Fitting a nanobody to prophage pi2 protein 38

A tyrosine stands on a beta strand of prophage pi2 protein 38, from Eubacteriales, right where the starting nanobody rests the tip of its CDR3 loop. Around it, the target offers more strands, a glutamate on a helix and a loop carrying two histidines.

The target sequence: MTQIELCNQLKTIGYPVAYHHFTTSPDPPYIVYIRTTDDNISSDYKVHGKFKNYQVELYTVKKDLEAERKIEEILNTIDPEYKTFEEYIQSEQMYQVVYQIKVIERR

The starting nanobody: EVQLVESGGGLVQPGGSLRLSCAASGGTSSTYDYGWFRQAPGKEREFVAAIFLKYGTTAYADSVKGRFTISADNSKNTAYLQMNSLKPEDTAVYYCAKAATPARYDWGQGTLVTVSS

This is the structural model for those sequences.
């Protein structure tokens, strides 16, 4: 799966999606995804191929289980062992749900 | 509100190195992510690097990956950008940023980096 394919799948949810950040502040809910630096482990001594790490972030005003379910359905097809973190950002009065995924890179 | 002060910019030859610093002060600090952005003359501000201390991850623009390294020292409320193998294309004003969300950033004043022979 490529970065473009990940972006396109996230966009099917219907919220604004950006890589890294938004230049113009959207109304929540919105999603960002970011490639992180826990880069490929050499496959010299492993069976599986190379992968890329992504951080997918959901921002909502209220705790929004439907929004989370939509993202999680996509992530389960990509990396069913994804990690999830949640925080309430008091200064912005929003929930942040962060997913950390590993995506098998296609050449 | 967080105040951010960048330093370490200057003139450097292609292939050289610089280390930028960003001192953060003021505001109510939860462990905000630090970011570096840059803006070349006549261009939009672009993402360079981010560190997500809460999650233990970093991110880089493809154009700087392998050459630049972001780090932070929470005890000093300071973030750093180590820039190696500098190219003329890296010439820009570099801005430190902290964000509560990816839609709202607090910005420093910027520090000029010029890569030229």
């Amino acid at each position: 799966m490529t970065q473009i394919e990940l972006c396109n799948q996230l966009k099917t949810i219907g919220y604004p999606v950006a890589y890294h950040h938004f230049t113009t502040s959207p109304d929540p809910p919105y999603i960002v995804y970011i490639r992180t630096t826990d880069d490929n482990i050499s496959s010299d001594y492993k069976v599986h191929g190379k992968f890329k790490n992504y951080q997918v972030e959901l921002y909502t005003v209220k705790k929004d289980l439907e929004a989370e379910r939509k993202i999680e359905e996509i992530l389960n097809t990509i990396d069913p062992e994804y990690k999830t973190f949640e925080e309430y950002i008091q200064s912005e009065q929003m929930y942040q749900v962060v997913y950390q995924i590993k995506v098998i890179e296609r050449r | 509100e967080v105040q951010l002060v960048e330093s370490g910019g200057g003139l450097v030859q292609p292939g050289g190195s610089l280390r930028l610093s960003c001192a953060a002060s003021g505001g109510t600090s939860s462990t905000y992510d630090y970011g570096w952005f840059r803006q070349a003359p006549g261009k939009e501000r672009e993402f360079v690097a981010a560190i997500f201390l809460k999650y233990g991850t970093t991110a880089y623009a493809d154009s700087v990956k392998g050459r630049f390294t972001i780090s932070a020292d929470n005890s000093k409320n300071t973030a750093y950008l180590q820039m190696n193998s500098l190219k003329p294309e890296d010439t820009a004003v570099y801005y430190c940023a902290k964000a509560a969300t990816p839609a709202r950033y607090d910005w420093g004043q910027g520090t000029l980096v010029t890569v030229s022979s």

All structures and outcomes here are model predictions, with no experiment behind them. Each variant makes a swap in the parent sequence, meaning the best binder so far. Numbering runs sequentially along each chain and follows no antibody scheme.

Variant 1. A103->L replaces a CDR3 alanine that touches target S25 and Y30, with a backbone hydrogen bond to S25. What the swap produces, in the prediction, is essentially unaltered binding, and the parent stays. Leucine meets target F22, P26 and Y30, while binder T58 loses a hydrogen bond to target T37. Gains and losses may cancel.

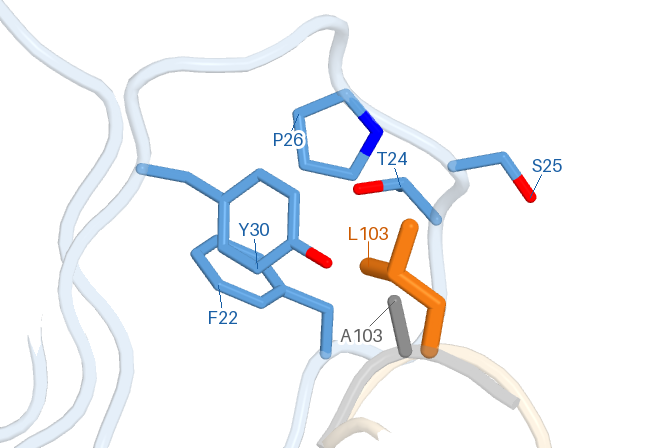
A103->L, with the old side chain gray, the new one orange, and target F22, S25, P26 and Y30 blue. Here and below, any dashes link polar atoms that lie close in one sampled model; only those that persist from model to model count as bonds in the text.

Variant 2. P102->N changes the CDR3 proline that sits among target H21, Y30, V32 and Y59 and bonds backbone to backbone with F22. Affinity is estimated to be lower than the parent's. The model cannot place this variant reliably, though a polar amide plausibly suits those mostly aromatic surroundings poorly.

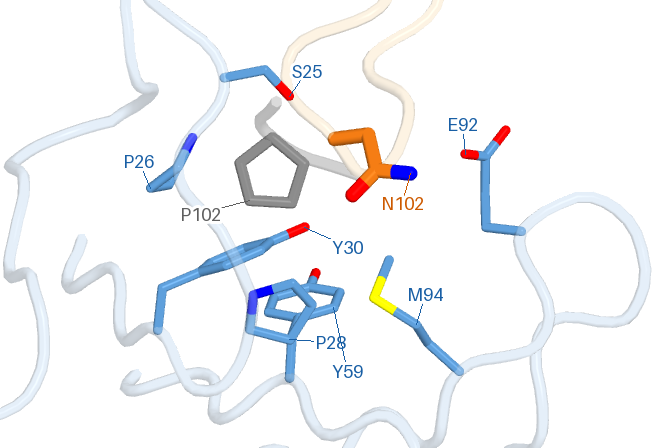
P102->N laid onto the parent's pose, near target P26, Y30, Y59 and M94.

Variant 3. A59->W puts tryptophan where a CDR2 alanine rests on target I34. Predicted binding goes down sharply. No dependable bound arrangement emerges, but the likely trouble is a large ring in a space suited to a methyl group.

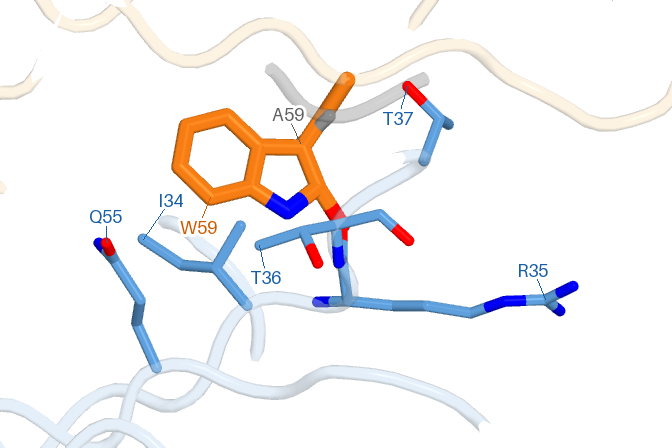
A59->W beside target I34, R35, T36 and T37.

Variant 4. D33->E lengthens a CDR1 aspartate that has no lasting target contact. By the model's account, the variant probably binds more strongly, and it becomes the parent sequence. Glutamate touches and hydrogen-bonds to target H20, while binder Y32 gains contacts with target Q55 and E57. The extra methylene seems to bring the carboxylate within reach of the histidine.

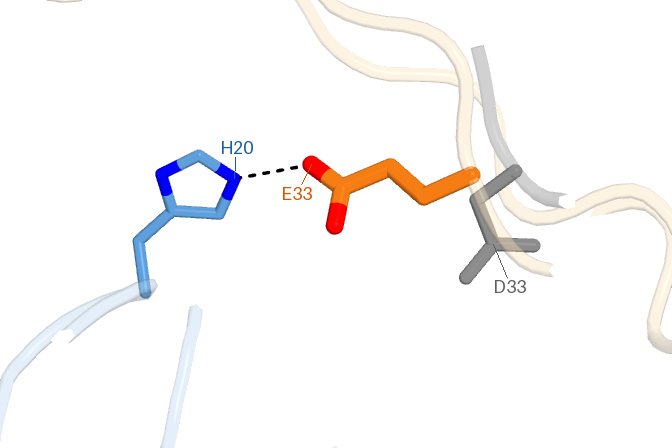
D33->E beside target H20.

Variant 5. A59->V adds two methyl groups to the alanine lying on target I34. Compared with the parent, it is predicted to reduce affinity. Valine also reaches target T36, and binder S30 gains a backbone hydrogen bond to target S91. However, binder E33 loses its packing against target H20, and binder T57 its bond to target Q55. As with tryptophan, added bulk may push the interface out of place.

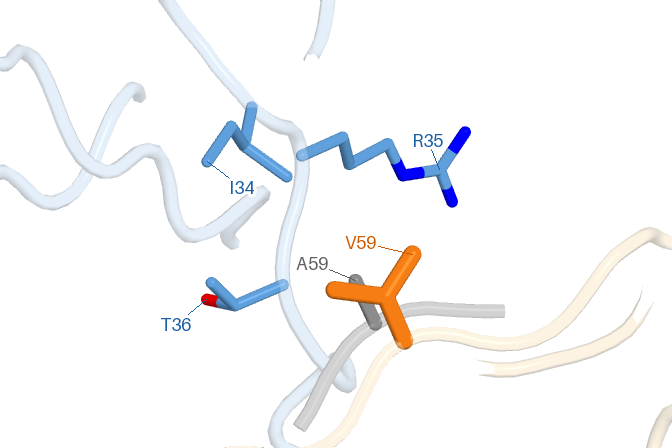
A59->V beside target I34, R35 and T36.

Variant 6. R104->H replaces the CDR3 arginine that forms a salt bridge with target E92. With histidine on the binder, computed binding is about flat, so arginine stays. Histidine touches and hydrogen-bonds to the same glutamate, which apparently makes up for the lost charge pair.

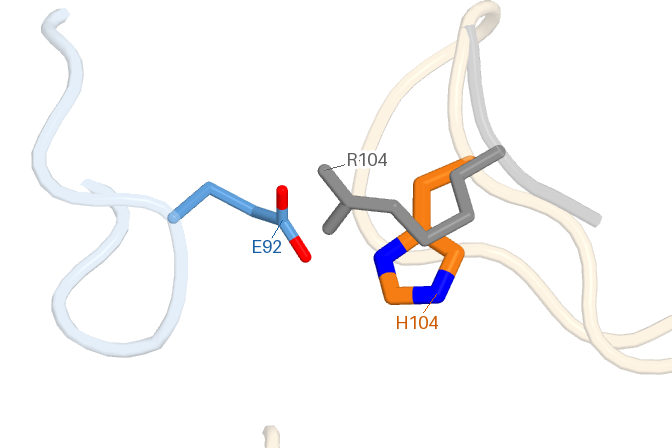
R104->H beside target E92.

Variant 7. F52->L exchanges a CDR2 phenylalanine pressed against target I34. What this produces is weaker predicted binding. Leucine only grazes target I34, Q55 and E57, and binder T57 loses its hydrogen bond to Q55. The smaller side chain probably cannot fill the space the ring occupied.

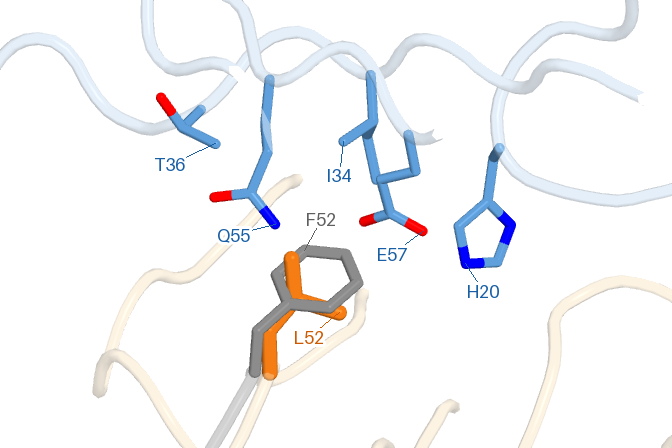
F52->L near target I34, Q55 and E57.

Variant 8. Y32->F removes the hydroxyl from a CDR1 tyrosine that hydrogen-bonds to target Q55 and E57 and leans on E57 and Q96. Estimated affinity is close to the parent's, and tyrosine is retained. Phenylalanine keeps the packing without either bond. Those bonds may do little more than repay the cost of pulling polar groups out of water.

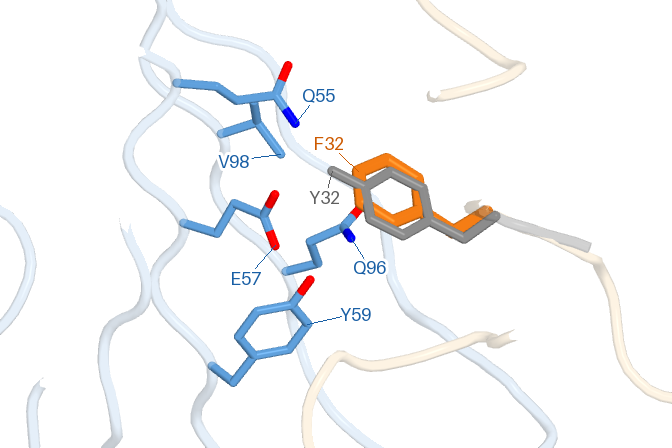
Y32->F near target Q55, E57 and Q96.

Variant 9. P102->V puts valine in place of the proline held by target H21, F22, Y30, V32 and Y59. Modelled binding falls steeply. The variant's placement is too uncertain to read contacts from, but the result suggests that being hydrophobic and similar in size is not enough here.

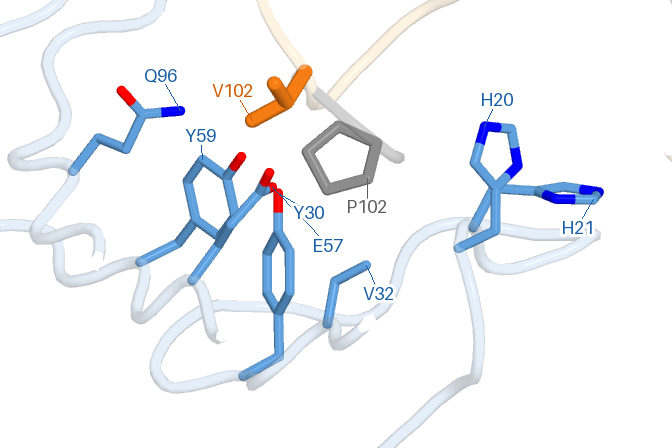
P102->V among target H21, Y30, V32 and Y59.

Variant 10. Y105->F trims a CDR3 tyrosine that lies against target H20 and H21 and hydrogen-bonds to H20. This variant is expected to bind more strongly, and it becomes the parent. The ring still meets both histidines, although the hydrogen bond goes and binder P102 loses touch with target H21. The contacts do not explain the gain; perhaps the hydroxyl is costly to bury.

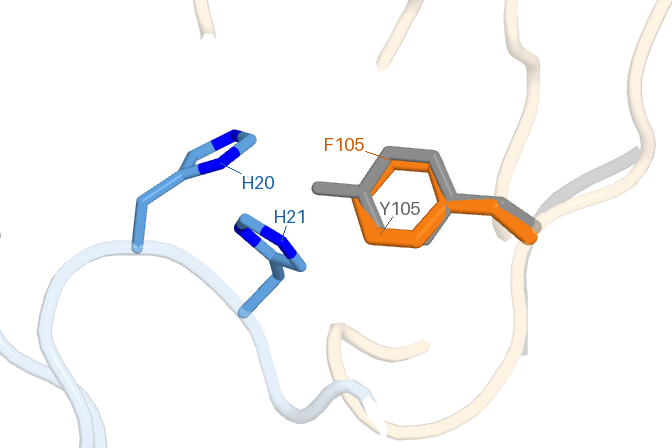
Y105->F beside target H20 and H21.

Variant 11. A103->P replaces the alanine resting on target S25 and Y30. Relative to the parent, it is predicted to reduce affinity greatly. The new proline touches target F22 and S25, and binder T101 picks up target I89. However, binder P102 loses its backbone bond to target F22 and its contact with Y30. Since leucine is tolerated here, backbone restriction is a likelier cause than size.

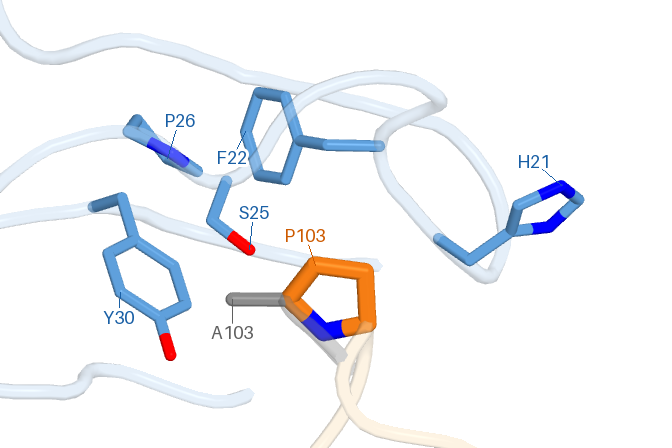
A103->P near target F22, S25 and Y30.

Variant 12. E33->L puts a hydrocarbon side chain where glutamate touches and hydrogen-bonds to target H20. Computed binding is far down against the parent. Leucine finds no stable partner, binder Y32 loses its bond to target Q55, and binder P102 trades target Y30 for H21. Taken with the aspartate result, this suggests the position needs both reach and a polar tip.

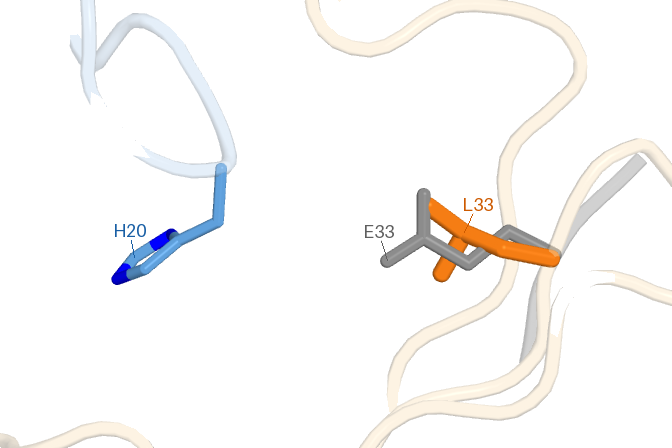
E33->L beside target H20.

Variant 13. S30->N changes a CDR1 serine that hydrogen-bonds to target S91. The swap leaves predicted binding much as it was and is not kept. Asparagine makes no persistent contact, so the serine's bond is probably dispensable.

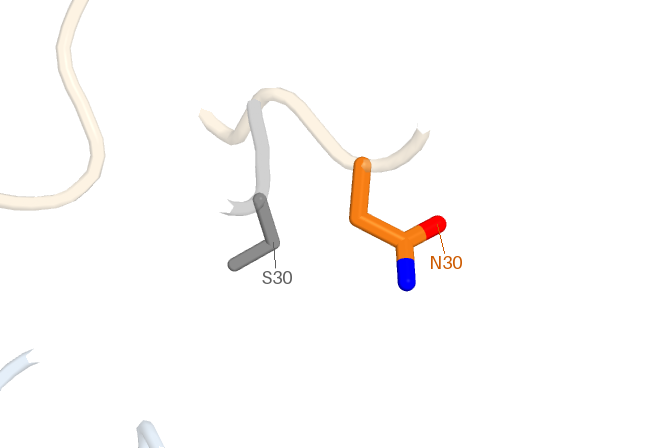
S30->N, with the parent laid onto the new pose and no target residue close enough to draw.

Variant 14. Y55->F takes the hydroxyl off a CDR2 tyrosine lying on target F85 and V98. Affinity is estimated to be higher than the parent's, and the swap is carried forward. Phenylalanine keeps both contacts, binder K54 gains a hydrogen bond to target Q96, and binder E33 loses its packing against target H20. A plain ring likely suits this nonpolar patch better.

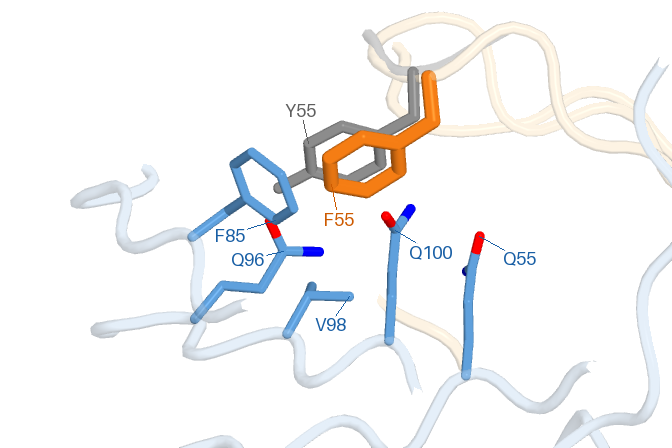
Y55->F near target F85, Q96 and V98.

Variant 15. T58->P replaces a CDR2 threonine that hydrogen-bonds to target T37 through both backbone and side chain. Predicted binding stays put, as does the parent. Proline touches T37 and keeps the bond between backbones, which may be the part that matters. Binder T57 loses its contacts with target T36 and Q55, while binder F55 gains one with Q55.

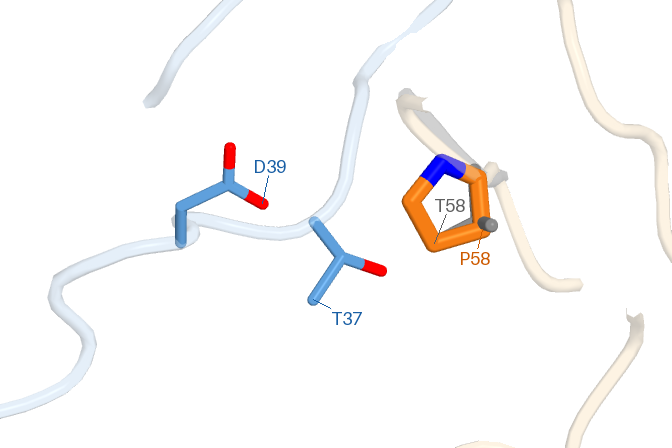
T58->P beside target T37 and D39.

Variant 16. Y32->L removes the aromatic side chain that engages target Q55, E57 and Q96. The variant is expected to bind far less strongly. Leucine touches target Y59 instead, binder K54 loses its bond to target Q96, and binder T57 lets go of target T36 and Q55. Because phenylalanine is tolerated, the flat ring appears to be the important feature.

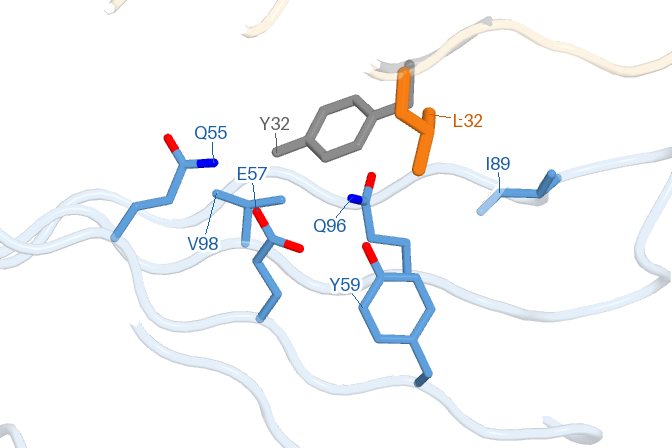
Y32->L near target Q55, E57, Y59 and Q96.

Variant 17. Y34->M alters a CDR1 tyrosine with no consistent target contact. It is predicted to roughly preserve affinity, and the parent is unchanged. Methionine does not engage the target either, which probably explains the indifference.

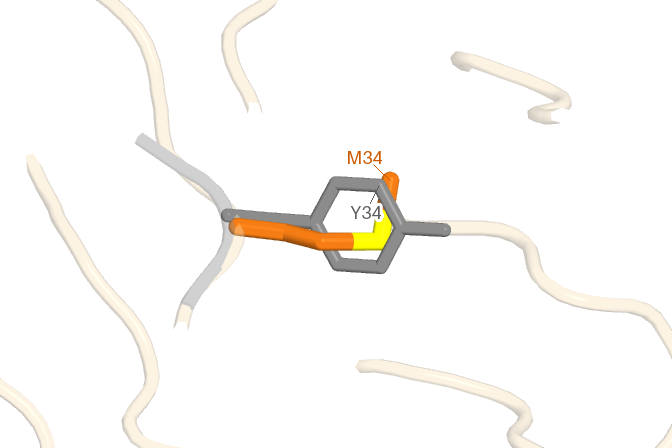
Y34->M, with no target residue near enough to show.

Variant 18. S29->A changes a CDR1 serine that only brushes target S91 and E92. Modelled binding is about level with the parent, so serine remains. Alanine just skims S91, suggesting there is little to lose at this edge.

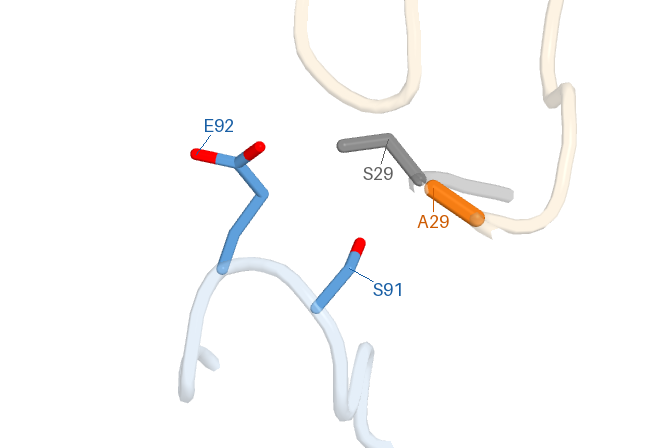
S29->A near target S91 and E92.

Variant 19. P102->G strips the ring from the proline that contacts target Y30, V32 and Y59 and pairs with the backbone of F22. What it produces is much weaker predicted binding. Glycine makes only a backbone hydrogen bond to Y59. Binder F52 and F55 gain contact with target Q55, and binder K54 loses its bond to target Q96. With asparagine and valine also faring worse, proline's shape and rigidity both seem to count.

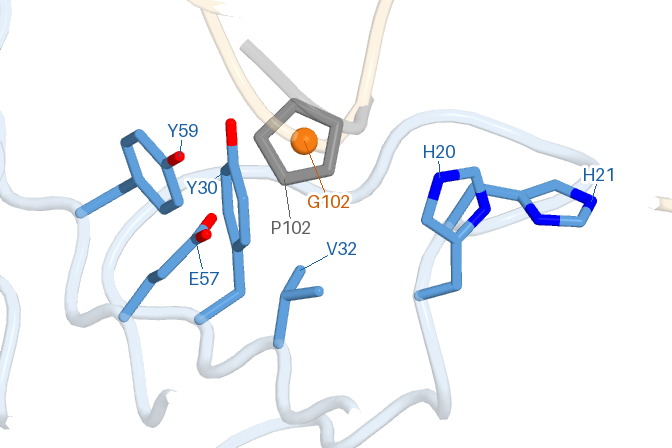
P102->G among target Y30, V32 and Y59.

The best design overall is variant 14, which carries D33->E/Y55->F/Y105->F and is predicted to bind far better than the starting nanobody.

Its sequence: EVQLVESGGGLVQPGGSLRLSCAASGGTSSTYEYGWFRQAPGKEREFVAAIFLKFGTTAYADSVKGRFTISADNSKNTAYLQMNSLKPEDTAVYYCAKAATPARFDWGQGTLVTVSS

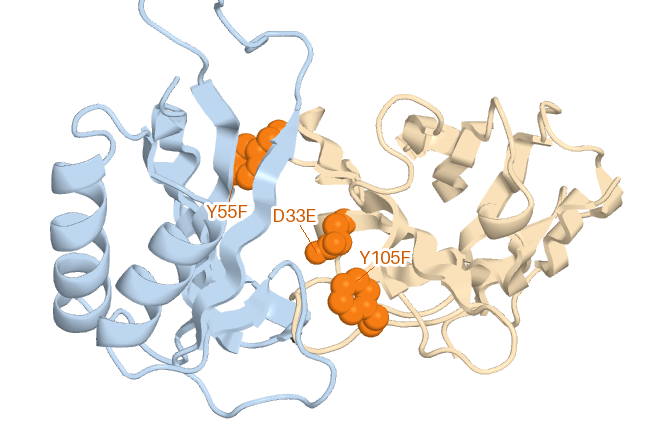
The final complex, with the target pale blue, the binder pale orange and the side chains changed by D33->E/Y55->F/Y105->F as orange spheres.

So what does this target want? The predictions favor aromatic rings across much of the interface. On the binder, that means tyrosine or phenylalanine at 32 against target E57 and Q96, and phenylalanine at 52 against target I34. Phenylalanine is preferred to tyrosine at binder 55, facing target F85 and V98, and at binder 105, facing target H20 and H21.

They also favor proline at binder 102, seated among target Y30, V32 and Y59 with its backbone bonded to F22, and glutamate at binder 33 to reach target H20. Binder 104 can meet target E92 with arginine or histidine, and binder 58 can pair with the backbone of target T37 as threonine or proline. Binder positions 29, 30 and 34 tolerate the swaps tried.

On the binder, the predictions argue against enlarging A59, replacing P102, putting proline at 103, or using leucine in place of the rings at 32 and 52 or the glutamate at 33.